Mutating a nanobody against an HPt domain-containing protein

The target is an HPt domain-containing protein from Thermodesulfobacteriota: MADLQWNRDFALEQTGGDEELLEELLELFTISSAGDLEELKAAVAAEDPEEVIKAAHSIKGASASLGIEAIRELALAMEEDARQGSIGVARSRLAELEDLLALVQRI

The starting nanobody, numbered sequentially rather than by an antibody scheme: QLQLVESGGGLVQAGGSMRLSCAASGTSSKGLWGWHRQAPGKQRELVAKIGLRSTKIDDSVKGRFTISRDNTKNTVYLQMNSLKVEDTAVYYCAAILSVSNMQRYWGQGTQVTVSS

Backbone model:
């Protein structure tokens, strides 16, 4: 089983203990991250580090808010590599990010 | 700052219809939206919600109420048909517009009164 390293207790605490809000935030995350993933794919195809930074930063921020550590760490690695002018991490690990994002839809 | 503005409430005869609107200012069309209601002395309850992939309608109003959205106007509608006296309540629009904000926004509510 792939592992999101999800800190659910952290995410629930951020909502003030509101389990319904947490479920709705996870749904919103899948919606917004699907859009960011499409932007990331386009940025990789265009070999455009600035657009990789934007898409990865957005995914990182949303995953950090929800305590989804595997996605946050991967997005951070892509963002840091892109800030150095490289899309290598984004290109090589895009499929991994896509798989992790698909797992969020099942929780 | 996000503001949700409900409109369309008022007095209606049993068996009648009414449409509520909820508009958001300064917001994205990507949000999750819902309508809740609270009758006097009762807890606030979900009536309907609409997201990207699905809608949910509470069983008590299924077949009578419909939720829809107009993304070009950032507006969500609740169409209420075959209204009953027990539908009398304050109706609240709610939205979740950003994961980073980690909160549900509420409107001030609009009164719907169904008279027999």
């Amino acid at each position: 089983m792939a592992d999101l390293q999800w800190n659910r207790d952290f995410a629930l605490e951020q909502t003030g203990g509101d389990e319904e809000l947490l479920e709705e935030l996870l749904e919103l995350f899948t919606i917004s991250s699907a859009g960011d993933l499409e932007e990331l794919k386009a940025a990789v195809a265009a070999e455009d580090p600035e657009e990789v930074i934007k898409a990865a930063h957005s995914i990182k921020g949303a995953s950090a808010s929800l305590g989804i550590e595997a996605i946050r760490e991967l997005a951070l690695a892509m963002e840091e590599d892109a800030r150095q002018g490289s899309i290598g991490v984004a290109r090589s690990r895009l499929a991994e990010l896509e798989d992790l994002l698909a797992l969020v839809q099942r929780i | 700052q996000l503001q949700l503005v409900e409109s369309g409430g008022g007095l209606v005869q049993a068996g009648g219809s009414m449409r509520l609107s909820c508009a958001a200012s300064g917001t994205s069309s990507k949000g999750l939206w819902g309508w809740h209601r609270q009758a006097p002395g009762k807890q606030r309850e979900l009536v309907a919600k609409i997201g990207l992939r699905s809608t949910k309608i509470d069983d008590s109003v299924k077949g009578r109420f419909t939720i829809s959205r107009d993304n070009t106007k950032n507006t969500v509608y609740l169409q209420m048909n075959s209204l009953k006296v027990e539908d009398t309540a304050v109706y609240y629009c709610a939205a979740i517009l950003s994961v980073s904000n980690m909160q549900r926004y509420w409107g001030q509510g609009t009164q719907v009164t169904v008279s027999s």

All structures and binding outcomes here are computed predictions, not measurements.

1. Q: In the binder's CDR3, Met102 packs against target Gln14, Leu25, Ser65 and Leu66, while Gln103 grazes target Leu21. Does Met102Ile/Gln103Ile impair binding?
A: Yes, predicted binding is impaired, so the starting design remains the baseline. Ile102 keeps only target Leu25, and Ile103 makes no lasting contact. The shorter, branched isoleucine probably lacks methionine's reach.

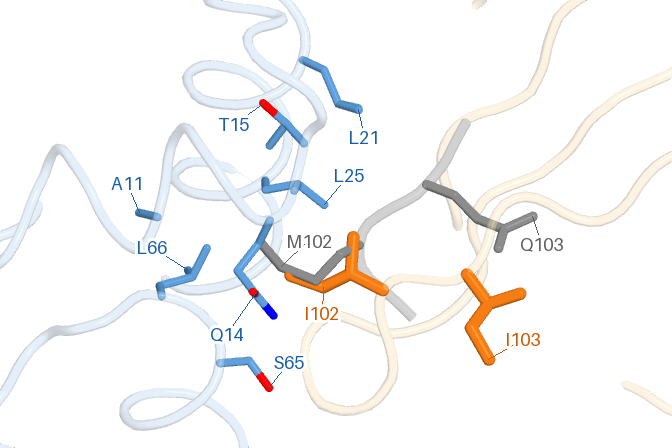
Met102Ile/Gln103Ile near target Gln14, Leu25, Ser65 and Leu66, with old side chains gray, new ones orange and target residues blue. Dashes in these pictures mark polar contacts in a single prediction; the text follows the consensus of the predictions, so the two can differ.

2. Q: Binder Leu52 rests on target Ile31, Leu97 brushes target Leu28, and Val99 nestles among target Leu28, Phe29, Ala62 and Leu66. Binder Arg104 forms salt bridges with target Asp18 and Glu24. How would Leu52Ile/Leu97Asp/Val99Leu/Arg104Tyr change the interaction?
A: It is predicted to weaken it greatly. No reliable bound arrangement emerges. Crowding at 99 and the lost charge at 104 are possible causes.

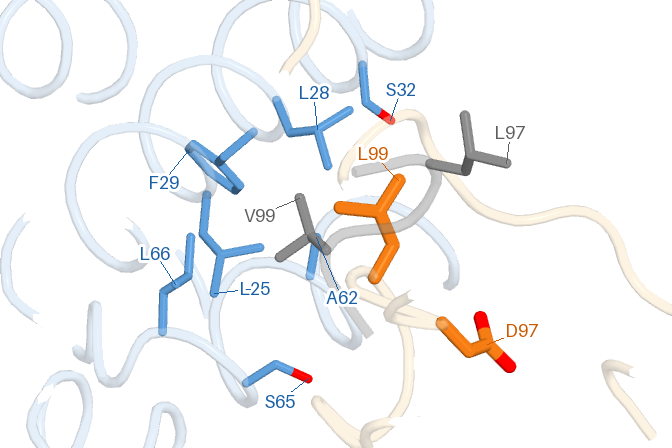
Val99Leu and Leu97Asp with target Leu28, Phe29, Ala62 and Leu66.

3. Q: Binder Gly31, in CDR1, skims target Leu28, and Ser98, in CDR3, skims target Leu25 and Leu28. Is Gly31Leu/Ser98Ile neutral for binding?
A: No, it is predicted to be highly detrimental. The binder can no longer be placed with confidence, so contacts cannot explain why.

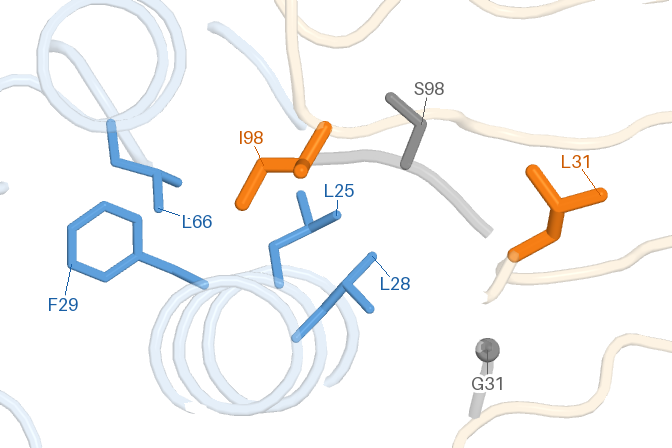
Gly31Leu/Ser98Ile with target Leu25, Leu28, Phe29 and Leu66.

4. Q: Binder Lys30 lightly touches target Leu28 and Ile31, as Ser100 does target Gly61 and Ser65. Does Lys30Asn/Ser100Glu qualify as an improvement?
A: It qualifies; predicted binding goes up, and this becomes the baseline. Glu100 packs against target Gly61 and Ala62 and hydrogen-bonds to the latter's backbone, while Asn30 only grazes target Leu28. The closer fit at 100 may help, though neither mutation is tested alone.

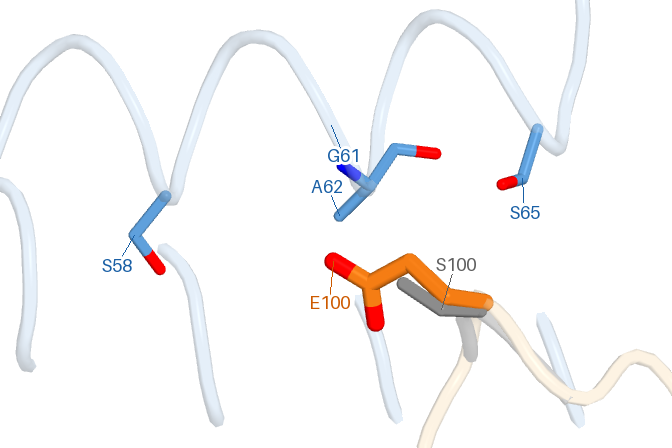
Ser100Glu with target Gly61, Ala62 and Ser65.

5. Q: Binder Lys49, in CDR2, pairs with target Glu24. Binder Ser98 borders the hydrophobic patch around target Leu25, Leu28, Phe29 and Leu66, which binder Val99 and Met102 cover. Does Lys49Arg/Ser98Leu/Val99Asn/Met102Tyr impair binding?
A: Yes, modelled binding is impaired. The binder shifts and Leu98 takes over the patch, leaving Asn99 grazing target Ser58 and Tyr102 against target Gln14 and Ser65. Arg49 pairs with target Asp18 and Glu24. Polar asparagine probably suits the patch poorly.

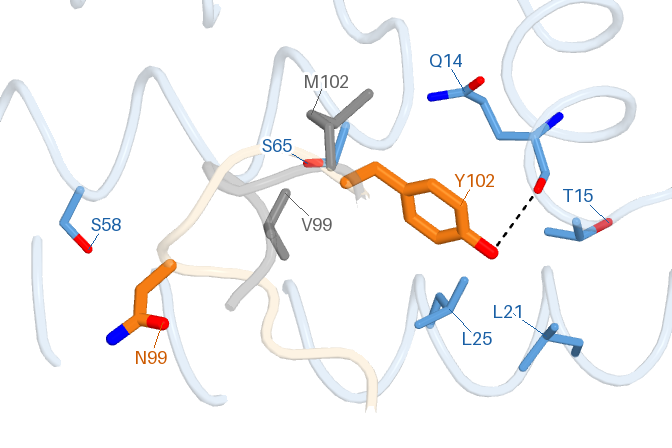
Val99Asn and Met102Tyr with target Gln14, Ser58 and Ser65, the old binder laid onto the new pose.

6. Q: Binder Leu97 brushes target Leu28, and Glu100 lies against target Gly61 and Ala62. How would Leu97Ile/Glu100Tyr change the interaction?
A: It is expected to weaken it. Both new residues keep the old contacts, including the hydrogen bond to target Ala62, so the contacts leave this loss unexplained.

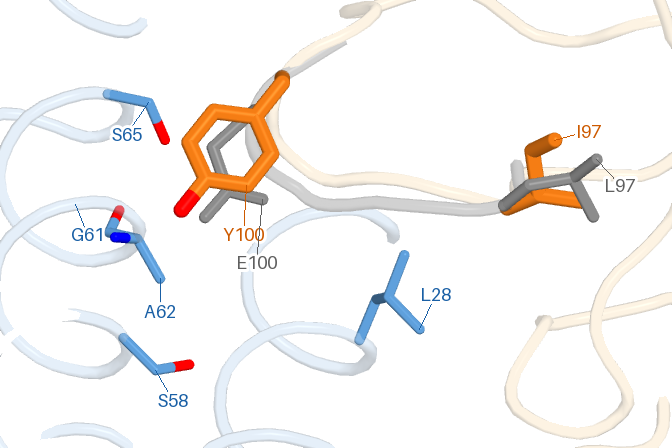
Leu97Ile/Glu100Tyr with target Leu28, Gly61 and Ala62.

7. Q: Binder Met102 spans target Gln14, Leu25, Ser65 and Leu66, and Gln103 skims target Leu21. Is Met102Leu/Gln103Arg a neutral change?
A: No, it is computed to be detrimental. Leu102 misses target Leu66, Arg103 finds no stable partner, and the binder shifts, separating its Lys49 from target Glu24. Hydrophobicity alone seems insufficient at 102.

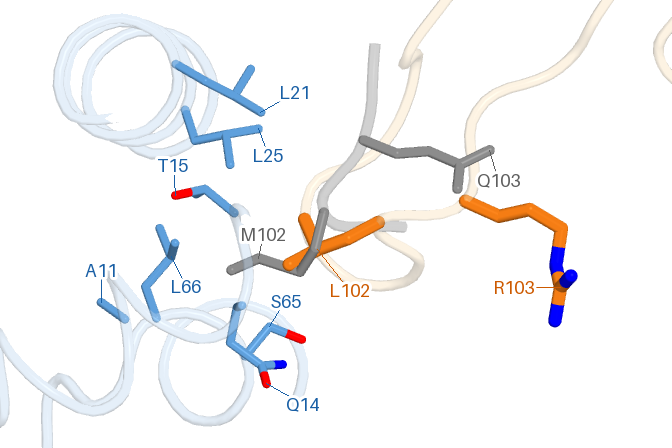
Met102Leu/Gln103Arg with target Gln14, Leu21, Leu25 and Leu66.

8. Q: Binder Leu32 leans on target Glu24 and Glu27, and Ile96 on target Leu21 and Glu24. If only improvements are kept, does Leu32His/Ile96Met qualify?
A: It doesn't; predicted binding falls sharply. No dependable complex is modelled. Branched aliphatic side chains may fit this target helix better, but either mutation could be responsible.

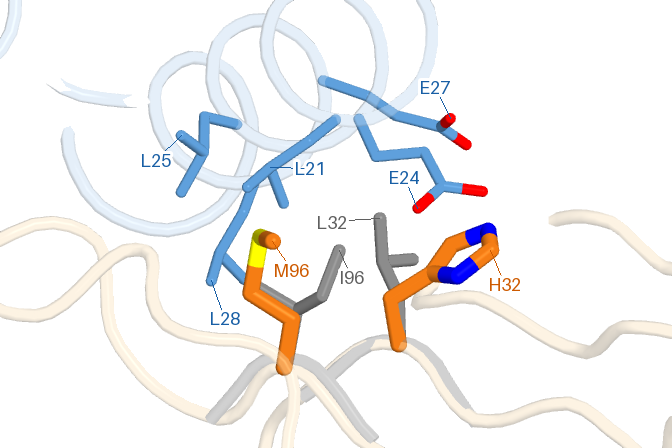
Leu32His/Ile96Met laid onto the baseline pose, with target Leu21, Glu24 and Glu27.

9. Q: Binder Gly51 and Arg53, in CDR2, have no consistent contact with the target. Does Gly51Asn/Arg53Tyr impair binding?
A: No, it greatly improves predicted binding and becomes the baseline. Asn51 hydrogen-bonds to target Glu27, and both new residues pack against target Ile31. The gain probably comes from extending the interface, with an amide meeting the acid and a ring covering the hydrophobic side chain.

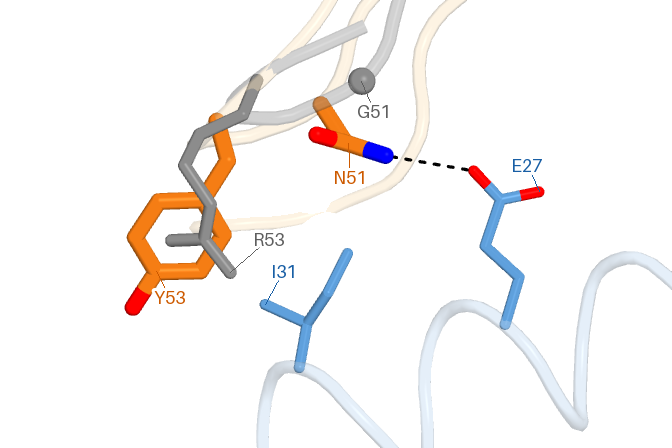
Gly51Asn/Arg53Tyr with target Glu27 and Ile31.

10. Q: Binder Leu32 rests on target Glu24 and Glu27. Binder Leu97 and Gln103 graze target Leu28 and Leu21 respectively, while binder Asn101 has no regular partner. How would Leu32Ile/Leu97Ala/Asn101Glu/Gln103Arg change the interaction?
A: It is predicted to strengthen it, and all four mutations join the baseline. Ile32 adds packing against target Leu28, while the other three gain no contacts. That packing is a plausible contributor, though its effect is not isolated.

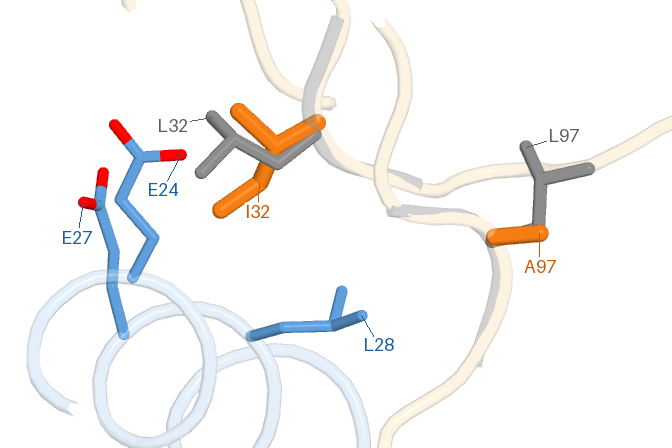
Leu32Ile and Leu97Ala with target Glu24, Glu27 and Leu28.

11. Q: Binder Lys49 now pairs with target Glu24 and Glu27, and Asn51 meets target Glu27 and Ile31. Binder Glu100 covers target Gly61 and Ala62, and Met102 reaches from target Gln14 to Leu66. Is Lys49Arg/Asn51Tyr/Glu100Thr/Met102Thr neutral?
A: No, it is strongly detrimental to modelled binding. Arg49 keeps only target Glu27, Tyr51 loses the hydrogen bond, Thr100 makes only glancing contact, and Thr102 holds only target Gln14. These losses probably add up.

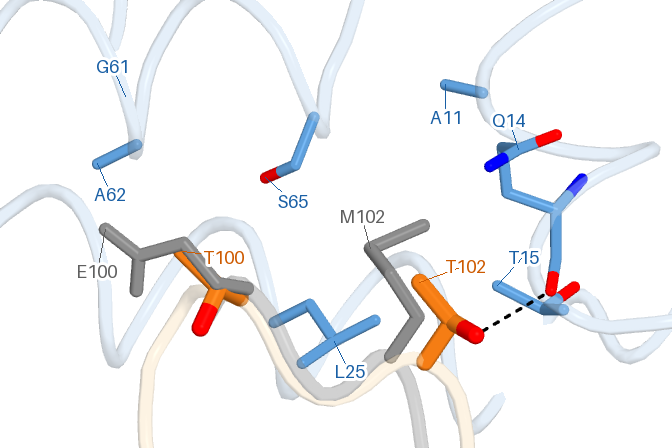
Glu100Thr and Met102Thr with target Gln14, Leu25, Gly61 and Ala62.

12. Q: Binder Met102 contacts target Gln14, Leu25, Ser65 and Leu66. Binder Arg104 bridges target Asp18 and Glu24 and lies on target Leu21. Does Met102His/Arg104Lys count as an improvement?
A: It doesn't; predicted binding goes down. His102 gains a hydrogen bond to the backbone of target Ser65 but misses target Leu66, and Lys104 retains only target Glu24. Lysine's single amine may be unable to span both acids as arginine does.

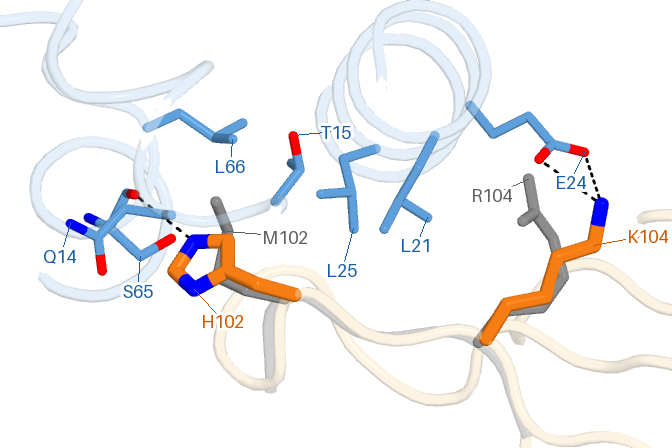
Met102His/Arg104Lys with target Leu21, Glu24, Ser65 and Leu66.

13. Q: Binder Leu52 now just brushes target Ile31, Ile96 meets target Leu21 and Glu24, Val99 occupies the hydrophobic patch, and Arg104 pairs with target Asp18 and Glu24. Does Leu52Tyr/Ile96Lys/Val99Ala/Arg104Asn impair binding?
A: Yes, predicted binding is severely impaired. No trustworthy placement is found. Giving up hydrophobic packing and salt bridges together is a likely reason.

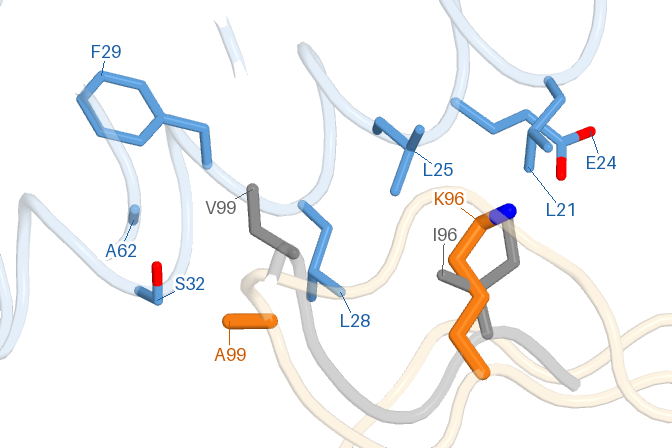
Ile96Lys and Val99Ala laid onto the baseline pose, with target Leu21, Glu24, Leu28 and Phe29.

14. Q: Binder Asn30 skims target Leu28, and Val99 sits among target Leu28, Phe29, Ala62 and Leu66. How would Asn30Arg/Val99Trp change the interaction?
A: It is expected to weaken it greatly. Arg30 stays peripheral, and Trp99 keeps valine's partners and adds target Ser65. However, binder Glu100 loses its hydrogen bond, and Lys49 its bridge to target Glu24. The bulky ring may disturb the fit elsewhere.

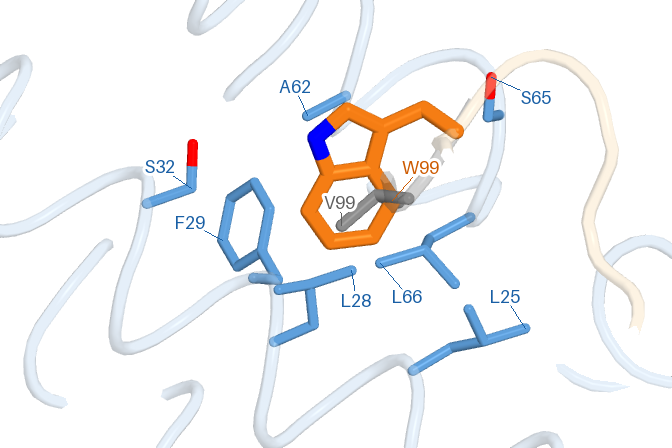
Val99Trp with target Leu28, Phe29, Ala62, Ser65 and Leu66.

15. Q: Binder Tyr53 lies on target Ile31, and Ser98 grazes target Leu25 and Leu28. Is Tyr53Gln/Ser98Arg neutral for binding?
A: Yes, it is predicted to be about neutral, and the baseline stays. Both replacements keep the same contacts, suggesting that 53 does not need an aromatic ring.

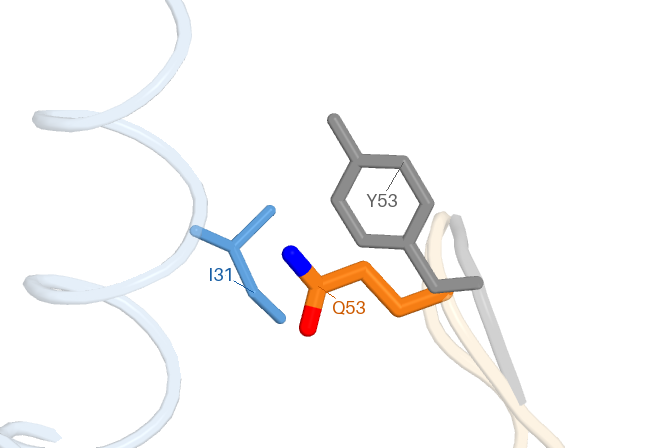
Tyr53Gln with target Ile31.

16. Q: Binder Ile96 meets target Leu21 and Glu24, Val99 fills the hydrophobic patch, Glu100 engages target Gly61 and Ala62, and Arg103 brushes target Leu21. Does Ile96Leu/Val99Met/Glu100Gly/Arg103Ile qualify as a gain?
A: It doesn't; computed binding drops steeply. Leu96 and Met99 touch more of the patch and Ile103 still brushes target Leu21, but Gly100 loses its hold. Glycine may loosen the loop, or methionine may crowd the patch.

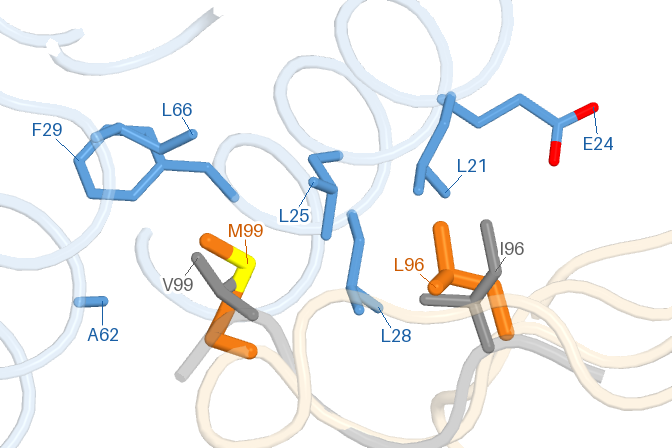
Ile96Leu and Val99Met with target Leu21, Leu25, Leu28 and Phe29.

The best design comes from trial 10 and is predicted to bind far better than the start. It carries Lys30Asn/Leu32Ile/Gly51Asn/Arg53Tyr/Leu97Ala/Ser100Glu/Asn101Glu/Gln103Arg: QLQLVESGGGLVQAGGSMRLSCAASGTSSNGIWGWHRQAPGKQRELVAKINLYSTKIDDSVKGRFTISRDNTKNTVYLQMNSLKVEDTAVYYCAAIASVEEMRRYWGQGTQVTVSS

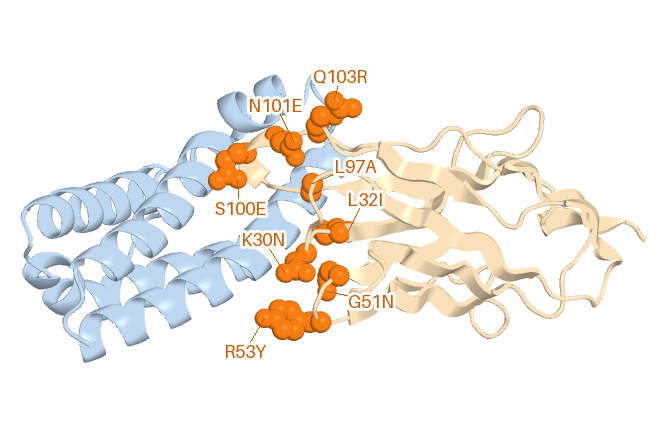
The final complex, with the target pale blue, the binder pale orange and side chains that differ from the start as orange spheres.

Against this target, the predictions favor a closely fitted, largely hydrophobic CDR3 surface. Compact Val99 sits against target Leu28, Phe29, Ala62 and Leu66, and long, flexible Met102 spans target Gln14, Leu25, Ser65 and Leu66. Branched Ile96, joined by Ile32 from CDR1, lies along the target helix bearing Leu21 to Leu28.

Around this core, they favor positive Lys49 and Arg104 facing target Asp18, Glu24 and Glu27, a hydrogen-bonding Asn51 at target Glu27, and Glu100 against target Gly61 and Ala62. Binder positions 51 and 53 also cover target Ile31, with either tyrosine or glutamine apparently serving at 53.

They argue against replacing binder Ile96, Val99, Glu100, Met102 or Arg104, even with similar residues or ones that touch more of the target. Every trial that does so fares worse, although each combines several mutations, so individual roles remain inferences.